# Nanobody substitutions at an N-acetyltransferase interface

The starting design was a 124-residue nanobody, modelled with all three CDR loops against an N-acetyltransferase. Residues are numbered sequentially along each chain, without an antibody numbering scheme.

Target sequence: MSEFPTLIGQRIKLRPLELSDASLLVEAAADGELWNLPFTVVPSAQTVNDYIQHALNGRQAGTILPFVTVDIESGEVIGCTRFWKIDMKNRKLEIGSTWLAARWQRTWANTEAKFLMLQYAFETLDCVRVQFTTDVINEKSRRAILRLGAKQEGIVRHERIMLDGRKRDSVRFSIIDDEWPEIRATLAALLAGRR

Starting design: QVKLEESGGGSVQTGGSLRLTCAASGRTSRVRTMGWFRQAPGKEREFVSGINLLWGSTGYADSVKGRFTISRDNAKNTVDLQMNSLKPEDTAIYYCAASFSLAPGFTLEDVDYWGQGTQVTVSS

Backbone model:
Amino acid sequence: MSEFPTLIGQRIKLRPLELSDASLLVEAAADGELWNLPFTVVPSAQTVNDYIQHALNGRQAGTILPFVTVDIESGEVIGCTRFWKIDMKNRKLEIGSTWLAARWQRTWANTEAKFLMLQYAFETLDCVRVQFTTDVINEKSRRAILRLGAKQEGIVRHERIMLDGRKRDSVRFSIIDDEWPEIRATLAALLAGRR
Amino acid sequence: QVKLEESGGGSVQTGGSLRLTCAASGRTSRVRTMGWFRQAPGKEREFVSGINLLWGSTGYADSVKGRFTISRDNAKNTVDLQMNSLKPEDTAIYYCAASFSLAPGFTLEDVDYWGQGTQVTVSS
């Protein structure tokens, strides 16, 4: 059996999610008790097996490519991210379900992860569109997406219902293939300058 | 824009083996998966096996698991189906299929290009 892709950066890598990652994900999420966050589904000890199995089912169906984020120097699993809503007939996908252990949230790890994923989507998968969706009240996520050079496309009203029953409005952003060369250069320079 | 040509079909006795090859030509750069469907007389075309050309992940119909093996050669743009332990119910026209889908178990609706088909006959 051949393997799914691993995206290797200078400081972090994104490798395929596996069932055996369950305890490592719970450890990473415990840094900040991220399962308590109102915006993001992050696994806890009670939910992690279903979380992983759902992602792997999507991988089997060709609609999800789930990754764990690993610090290369230490070998530590520090979070998750994924390609999803994969539509190769229309050469588009979404980057989402991203979380990092709290101590890693104020580092270059997120920017490098996005760089690797955007590069793979545009240069290997030959996508014309990569989109991002986040809660309209999640200001941190919105600012992070804009810093990548993504453009806001609008508000998707009542895009989903949260576990507490809140009808979530989401903001949709995108990067298109025409924009990627300039965005790639900007992100590469940012990563080389380390801030 | 993509042409698929099957070869390797024929007749064998129960328990025998055949190897099918599908060669892809034309504008193949967007093809992500290739595989095989089959159609027995009086039946609908059904999925047999598929392989993702980027990573090599595979899918098999339950009826062929353990007996059939799919493989690829990206340099030649070919996909092979090794069919072992053949049974009379494997008798069908086998069609090569190509898809933009990443899923190695792609559906009929996901198929973007079809081959002409090759007959496989398994005698008692």

In CDR1, R30 hydrogen-bonded to the backbone of target K89 and lay against the like-charged target R91, while R32 bonded to the backbone of target L125. In CDR2, W55 rested on target F4, P5 and L65 and hydrogen-bonded to target Y120, and S57 also met target F4. In CDR3, F100 and L102 covered target I86, M88 and K89, A103 met target A61, and D112 formed a salt bridge with target K89.

All structures, and all gains, losses and neutral effects, are computational estimates rather than measurements. Each design added substitutions to the reference, the best nanobody so far, and was compared with it.

## 1. L102F and A103S

In the starting design, L102 lay against target I86 and M88, and A103 against target A61. With L102F and A103S in place, predicted binding was about the same, and the reference was unchanged. F102 additionally reached target G62 and L125, but S103 only grazed the surface and F100 lost target M88. Gains and losses may have cancelled.

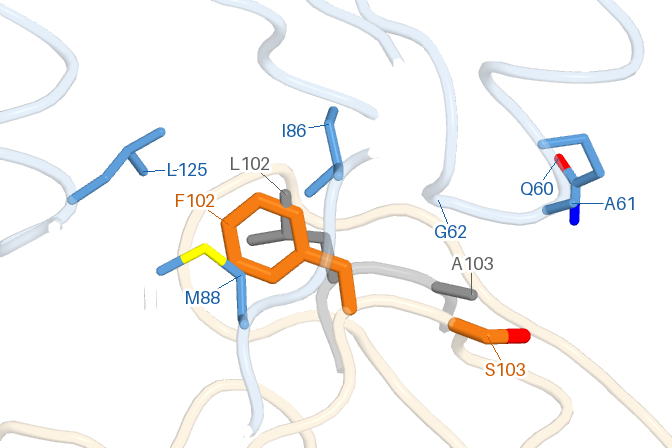
L102F and A103S near target A61, I86, M88 and L125, with old side chains gray, new ones orange and target residues blue. Dashes in these pictures mark polar contacts in a single prediction; only those that persist from model to model count as bonds in the text.

## 2. F100L and L102F

F100 and L102 shared target M88, flanked by target K89 and I86. Following F100L and L102F, predicted binding was essentially unaltered, and neither was kept. L100 retained only target K89, while F102 added target G62. The patch apparently tolerated this exchange of aromatic and aliphatic side chains.

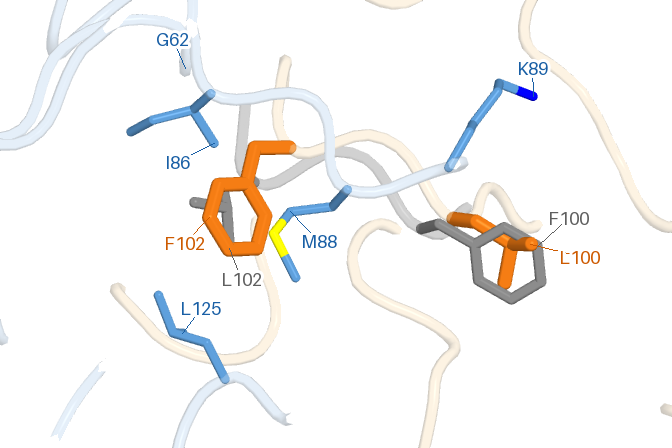
F100L and L102F beside target I86, M88 and K89.

## 3. G56L and A103M

G56 in CDR2 skimmed target S2, and A103 contacted target A61. In silico, G56L and A103M lowered affinity sharply and were discarded. L56 met target E3, and M103 stayed on target A61. The contacts did not explain the drop, though either larger side chain could have strained its loop.

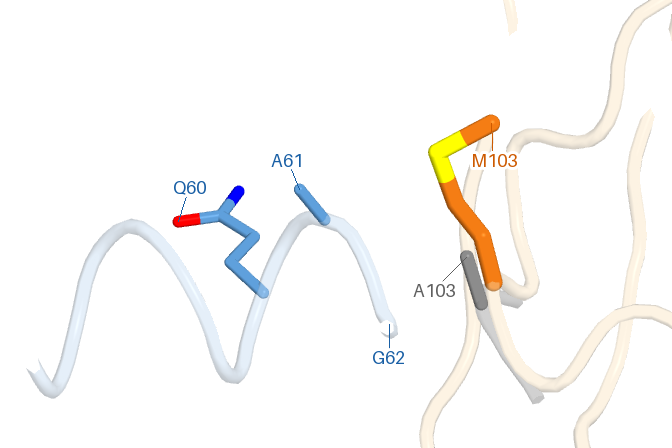
A103M beside target Q60, A61 and G62.

## 4. R30H and L54S

R30 engaged the target K89 backbone and target R91, while L54 in CDR2 brushed target L125. With R30H and L54S in place, predicted binding was weaker, so the reference stood. H30 stayed against target R91 and hydrogen-bonded to target D126, but lost the backbone bond. S54 had no stable contact. Relieving the like-charge pairing may not have repaid these losses.

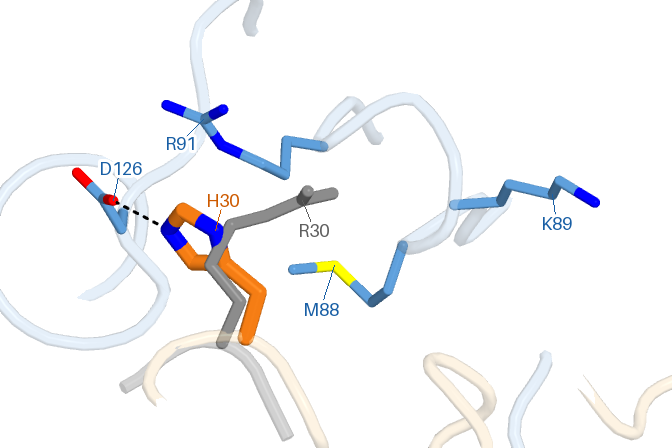
R30H among target M88, K89, R91 and D126.

## 5. R30L and L102V

R30 donated a hydrogen bond to the target K89 backbone, and L102 covered target I86 and M88. Following R30L and L102V, predicted binding was reduced, and both were dropped. L30 contacted target R91, but its side chain could not hydrogen-bond. The shorter V102 met target G62 and M88 without reaching I86. Either loss could have contributed.

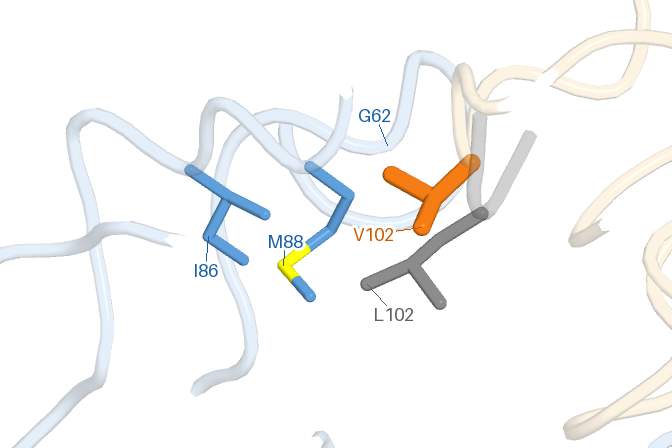
L102V beside target G62, I86 and M88.

## 6. V31I and D112E

V31 in CDR1 had no stable target contact, and D112 paired with target K89. In silico, V31I and D112E raised affinity, and this design became the reference. I31 remained out of contact and E112 kept the salt bridge. R30 gained a bond to the target M88 backbone, and S57 reached target E3, suggesting that the loops had settled more favorably.

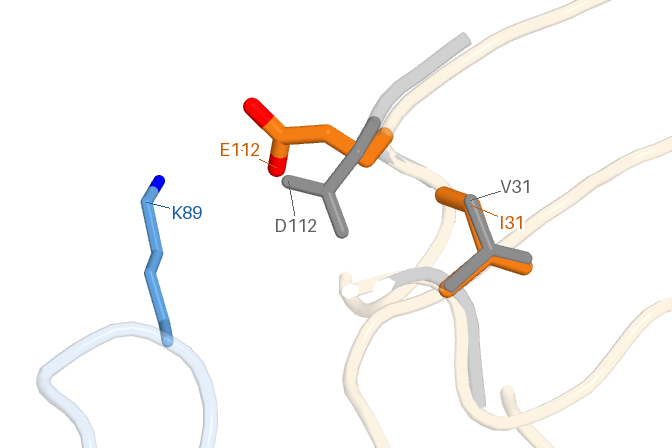
V31I and D112E, shown with target K89.

## 7. R32E and A103L

R32 bonded to the target L125 backbone, and A103 sat against target A61. With R32E and A103L in place, predicted binding was far weaker, and the design was set aside. No reliable binding orientation emerged, so new contacts could not be assigned. Glutamate cannot replace arginine as a hydrogen-bond donor, and leucine may have crowded position 103.

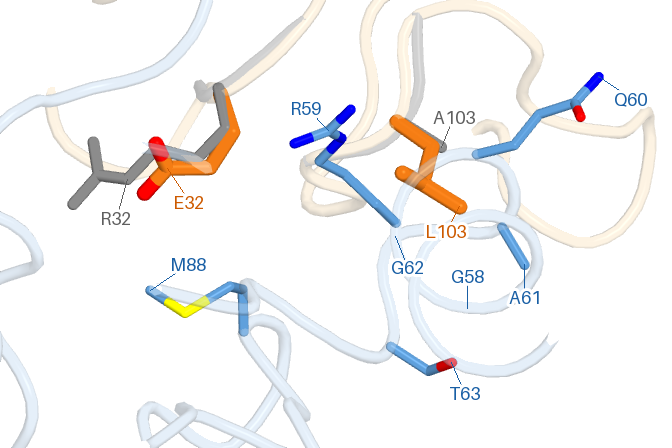
R32E and A103L laid onto the earlier design's pose, with target residues G58 to T63 and M88.

## 8. R32A and F100L

R32 reached the target L125 backbone, while F100 lay on target M88 and K89. Following R32A and F100L, predicted binding was greatly reduced, and neither was retained. A32 had no stable contact, L100 kept only target K89, and the nanobody shifted. Because F100L had been tolerated in design 2, losing the arginine was the likelier cause.

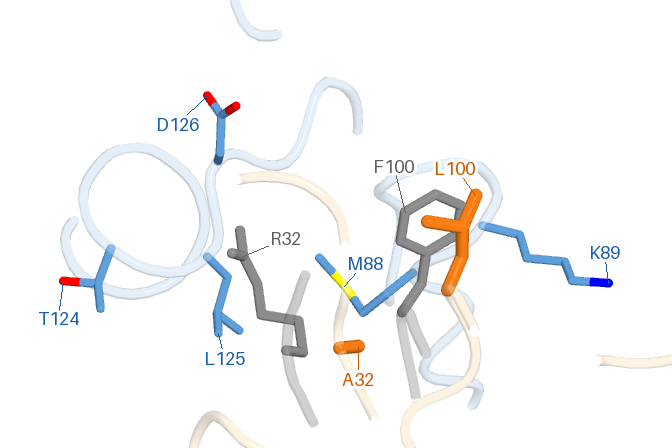
R32A and F100L near target M88, K89, L125 and D126.

## 9. S101T and F106P

Neither S101 nor F106 in CDR3 touched the target consistently. In silico, S101T and F106P raised affinity, giving a new reference. Both positions stayed out of contact, but P104 met target Q60 and W55 formed a backbone-to-backbone bond with target E3. The E112 salt bridge was lost. Proline and the branched threonine restrict backbone motion and may have favored a better-fitting loop.

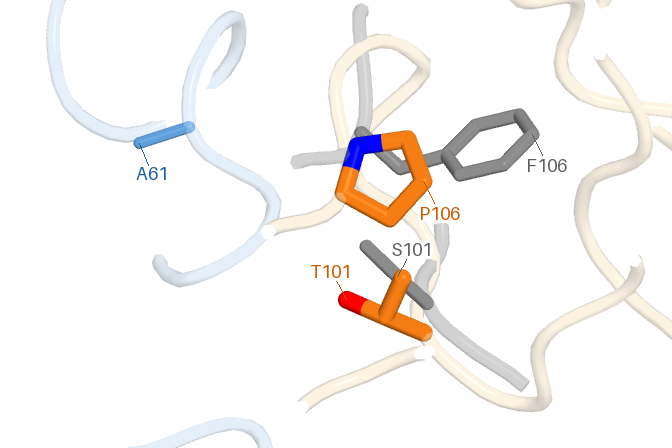
S101T and F106P, shown with target A61.

## 10. T58P and A103P

T58 in CDR2 lightly touched target Q60, and A103 rested on target A61. With T58P and A103P in place, predicted binding was much weaker, so the reference was retained. P58 grazed target S2 and P103 moved to target G62, while L102 lost target I86 and P104 lost target Q60. Here, proline may have imposed an unsuitable backbone shape.

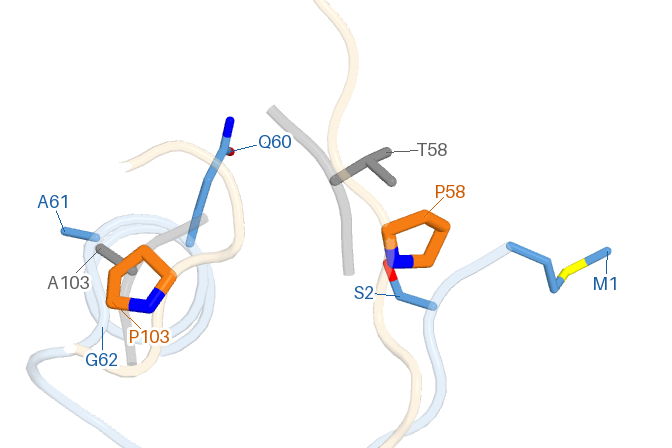
T58P and A103P near target S2, Q60, A61 and G62.

## 11. R32L and T58N

R32 hydrogen-bonded to the target L125 backbone, and T58 skimmed target Q60. Following R32L and T58N, predicted binding was strongly reduced, and both were discarded. L32 leaned on target M88, N58 still skimmed target Q60, and P104 lost that residue. As in designs 7 and 8, a large drop accompanied removal of R32, suggesting that nonpolar contact could not replace its bond.

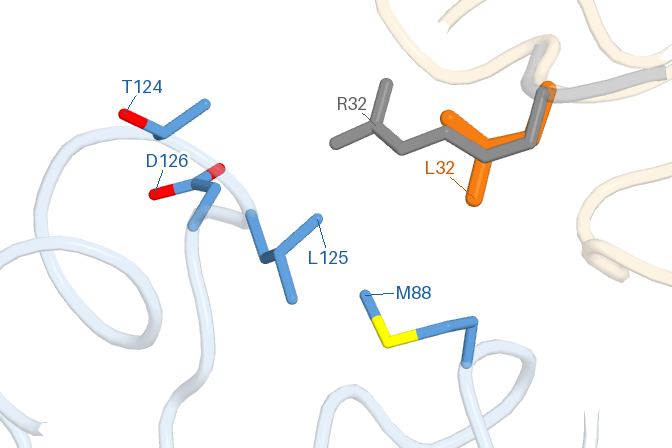
R32L near target M88, T124, L125 and D126.

## 12. F100W and L102F

In this reference, F100 contacted target K89, and L102 covered target G62, I86 and M88. In silico, F100W and L102F lowered affinity and were not kept. W100 stayed on target K89 and F102 added target L125, but A103 and P104 lost target A61 and Q60. The combined bulk may have displaced the rest of CDR3.

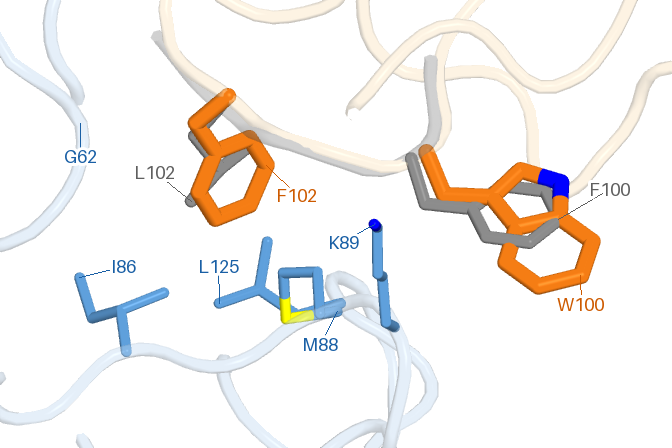
F100W and L102F beside target I86, M88, K89 and L125.

## 13. L54V and L102Y

L54 brushed target L125, and L102 spanned target G62, I86 and M88. With L54V and L102Y in place, predicted binding was far weaker, leaving the reference unchanged. V54 grazed target Y120 and L125, and Y102 kept leucine's partners. However, W55 lost target P5, and A103 and P104 lost their contacts. A hydroxyl on this nonpolar patch, or poorer support for W55, may have been responsible.

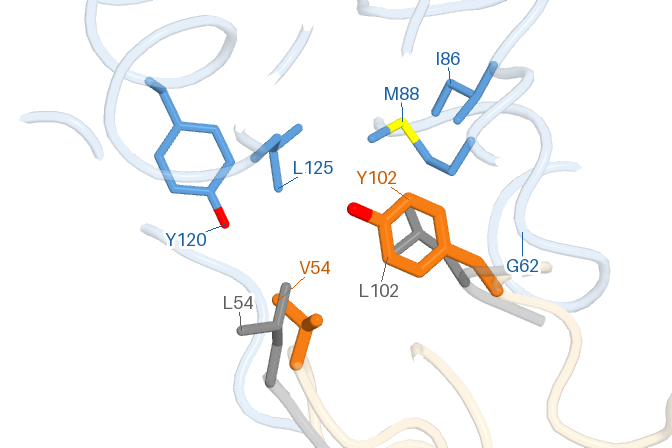
L54V and L102Y near target I86, M88, Y120 and L125.

## 14. S57N and G105S

S57 lay against target F4, and G105 in CDR3 had no stable contact. Following S57N and G105S, predicted binding was enhanced, and the design became the reference. N57 remained on target F4 and S105 stayed out of contact. The contacts did not account for the gain, although replacing glycine could have steadied CDR3.

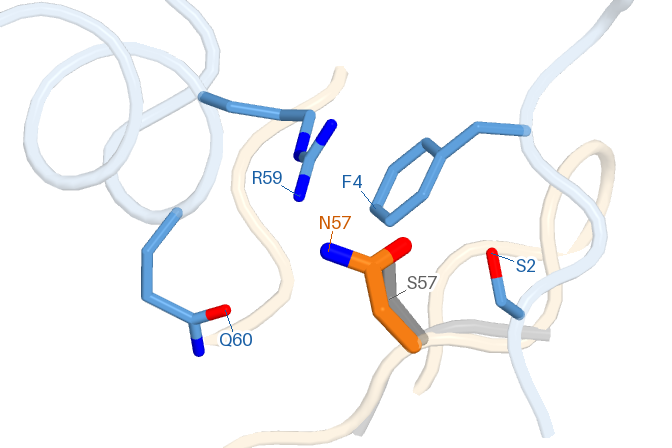
S57N near target S2, F4, R59 and Q60.

## 15. R30K and E112R

R30 bonded to the backbones of target M88 and K89 and lay against target R91, while E112 only grazed target K89. In silico, R30K and E112R lowered affinity and were dropped. K30 lost the bonds and packing but remained near the positive target R91, and R112 made no stable contact. Arginine's flat, multiple-donor group probably mattered more at position 30 than charge alone. R112 may also have been repelled by target K89.

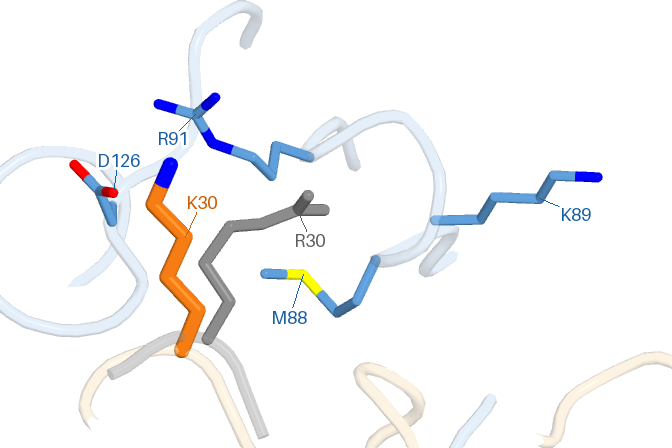
R30K among target M88, K89, R91 and D126.

## 16. N57S and A103G

N57 contacted target F4, and A103 contacted target A61. With N57S and A103G in place, predicted binding was weaker, and the reference stood. S57 met target E3 and F4, while G103 only skimmed target R59 through G62. Losing alanine's methyl group may have loosened the fit, but its effect was inseparable from the reversion at position 57.

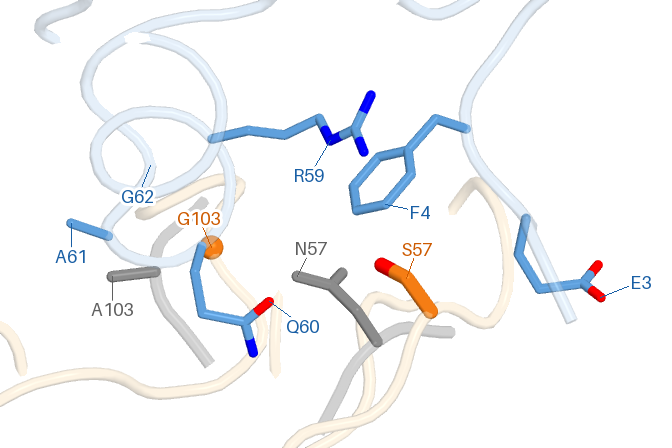
N57S and A103G near target E3, F4, Q60 and A61.

## 17. T101G and S105A

T101 and S105 both lacked stable target contacts. Following T101G and S105A, predicted binding was essentially unaltered, and neither was carried forward. G101 brushed target M88, A105 stayed out of contact, and L102 reached target G62. Neither original hydroxyl group appeared essential.

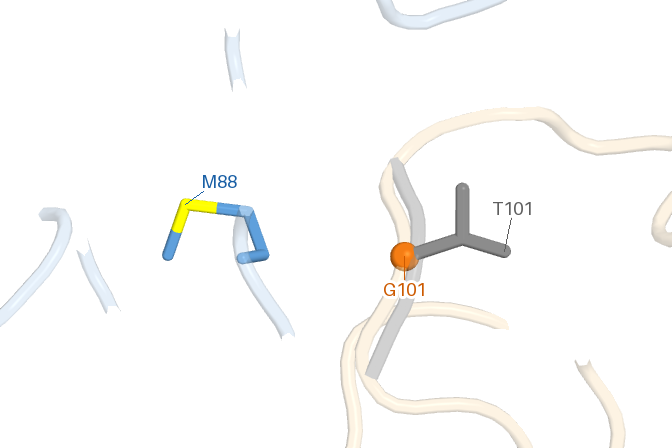
T101G beside target M88.

## 18. G59M and F100I

G59 in CDR2 grazed target Q60, and F100 rested on target K89. In silico, G59M and F100I lowered affinity and were not retained. M59 lay against target Q60 and I100 kept target K89. N57 and R32 even gained hydrogen bonds, to target Q60 and the target T124 backbone. The contacts therefore did not explain the decline, which may have reflected less favorable loop geometry.

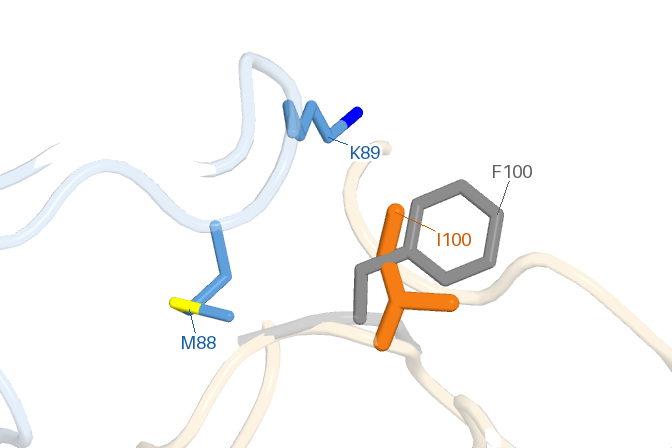
F100I beside target M88 and K89.

## Final design and interface preferences

Design 14 was the best overall, combining V31I, S57N, S101T, G105S, F106P and D112E. Its predicted binding was far stronger than that of the starting design, and its interface was modelled with confidence.

Final sequence: QVKLEESGGGSVQTGGSLRLTCAASGRTSRIRTMGWFRQAPGKEREFVSGINLLWGNTGYADSVKGRFTISRDNAKNTVDLQMNSLKPEDTAIYYCAASFTLAPSPTLEDVEYWGQGTQVTVSS

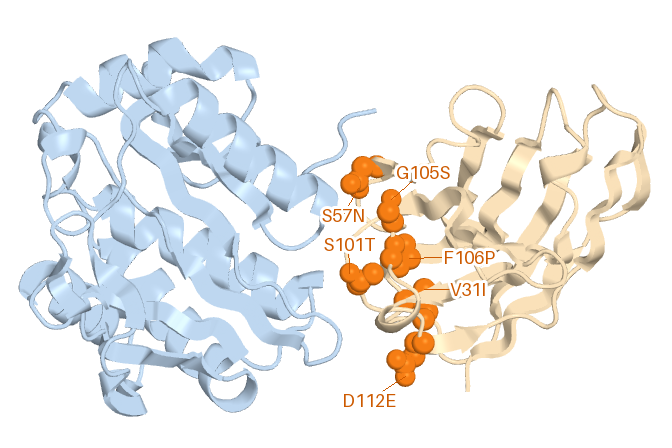
The whole final complex, with the target pale blue, the nanobody pale orange and side chains that differ from the start as orange spheres.

Substitutions came in pairs, so individual effects remain inferences. The predictions favored arginine at nanobody positions 30 and 32, bonding to the backbone of target M88, K89 and L125. They favored a nonpolar CDR3 face, with F100 on target K89, L102 on target I86 and M88, and a small A103 on target A61. W55, never varied, covered target F4, P5 and L65 and bonded to target Y120. N57 met target F4, T58 and P104 met target Q60, and framework R72 formed a salt bridge with target E3.

The predicted gains came from keeping these central residues and adjusting the surrounding loops, mostly at positions without direct contact. The predictions disfavored designs that replaced either CDR1 arginine, put glycine, proline or a large side chain at position 103, or put valine or tyrosine at position 102. Additional contacts alone were no assurance of stronger predicted binding.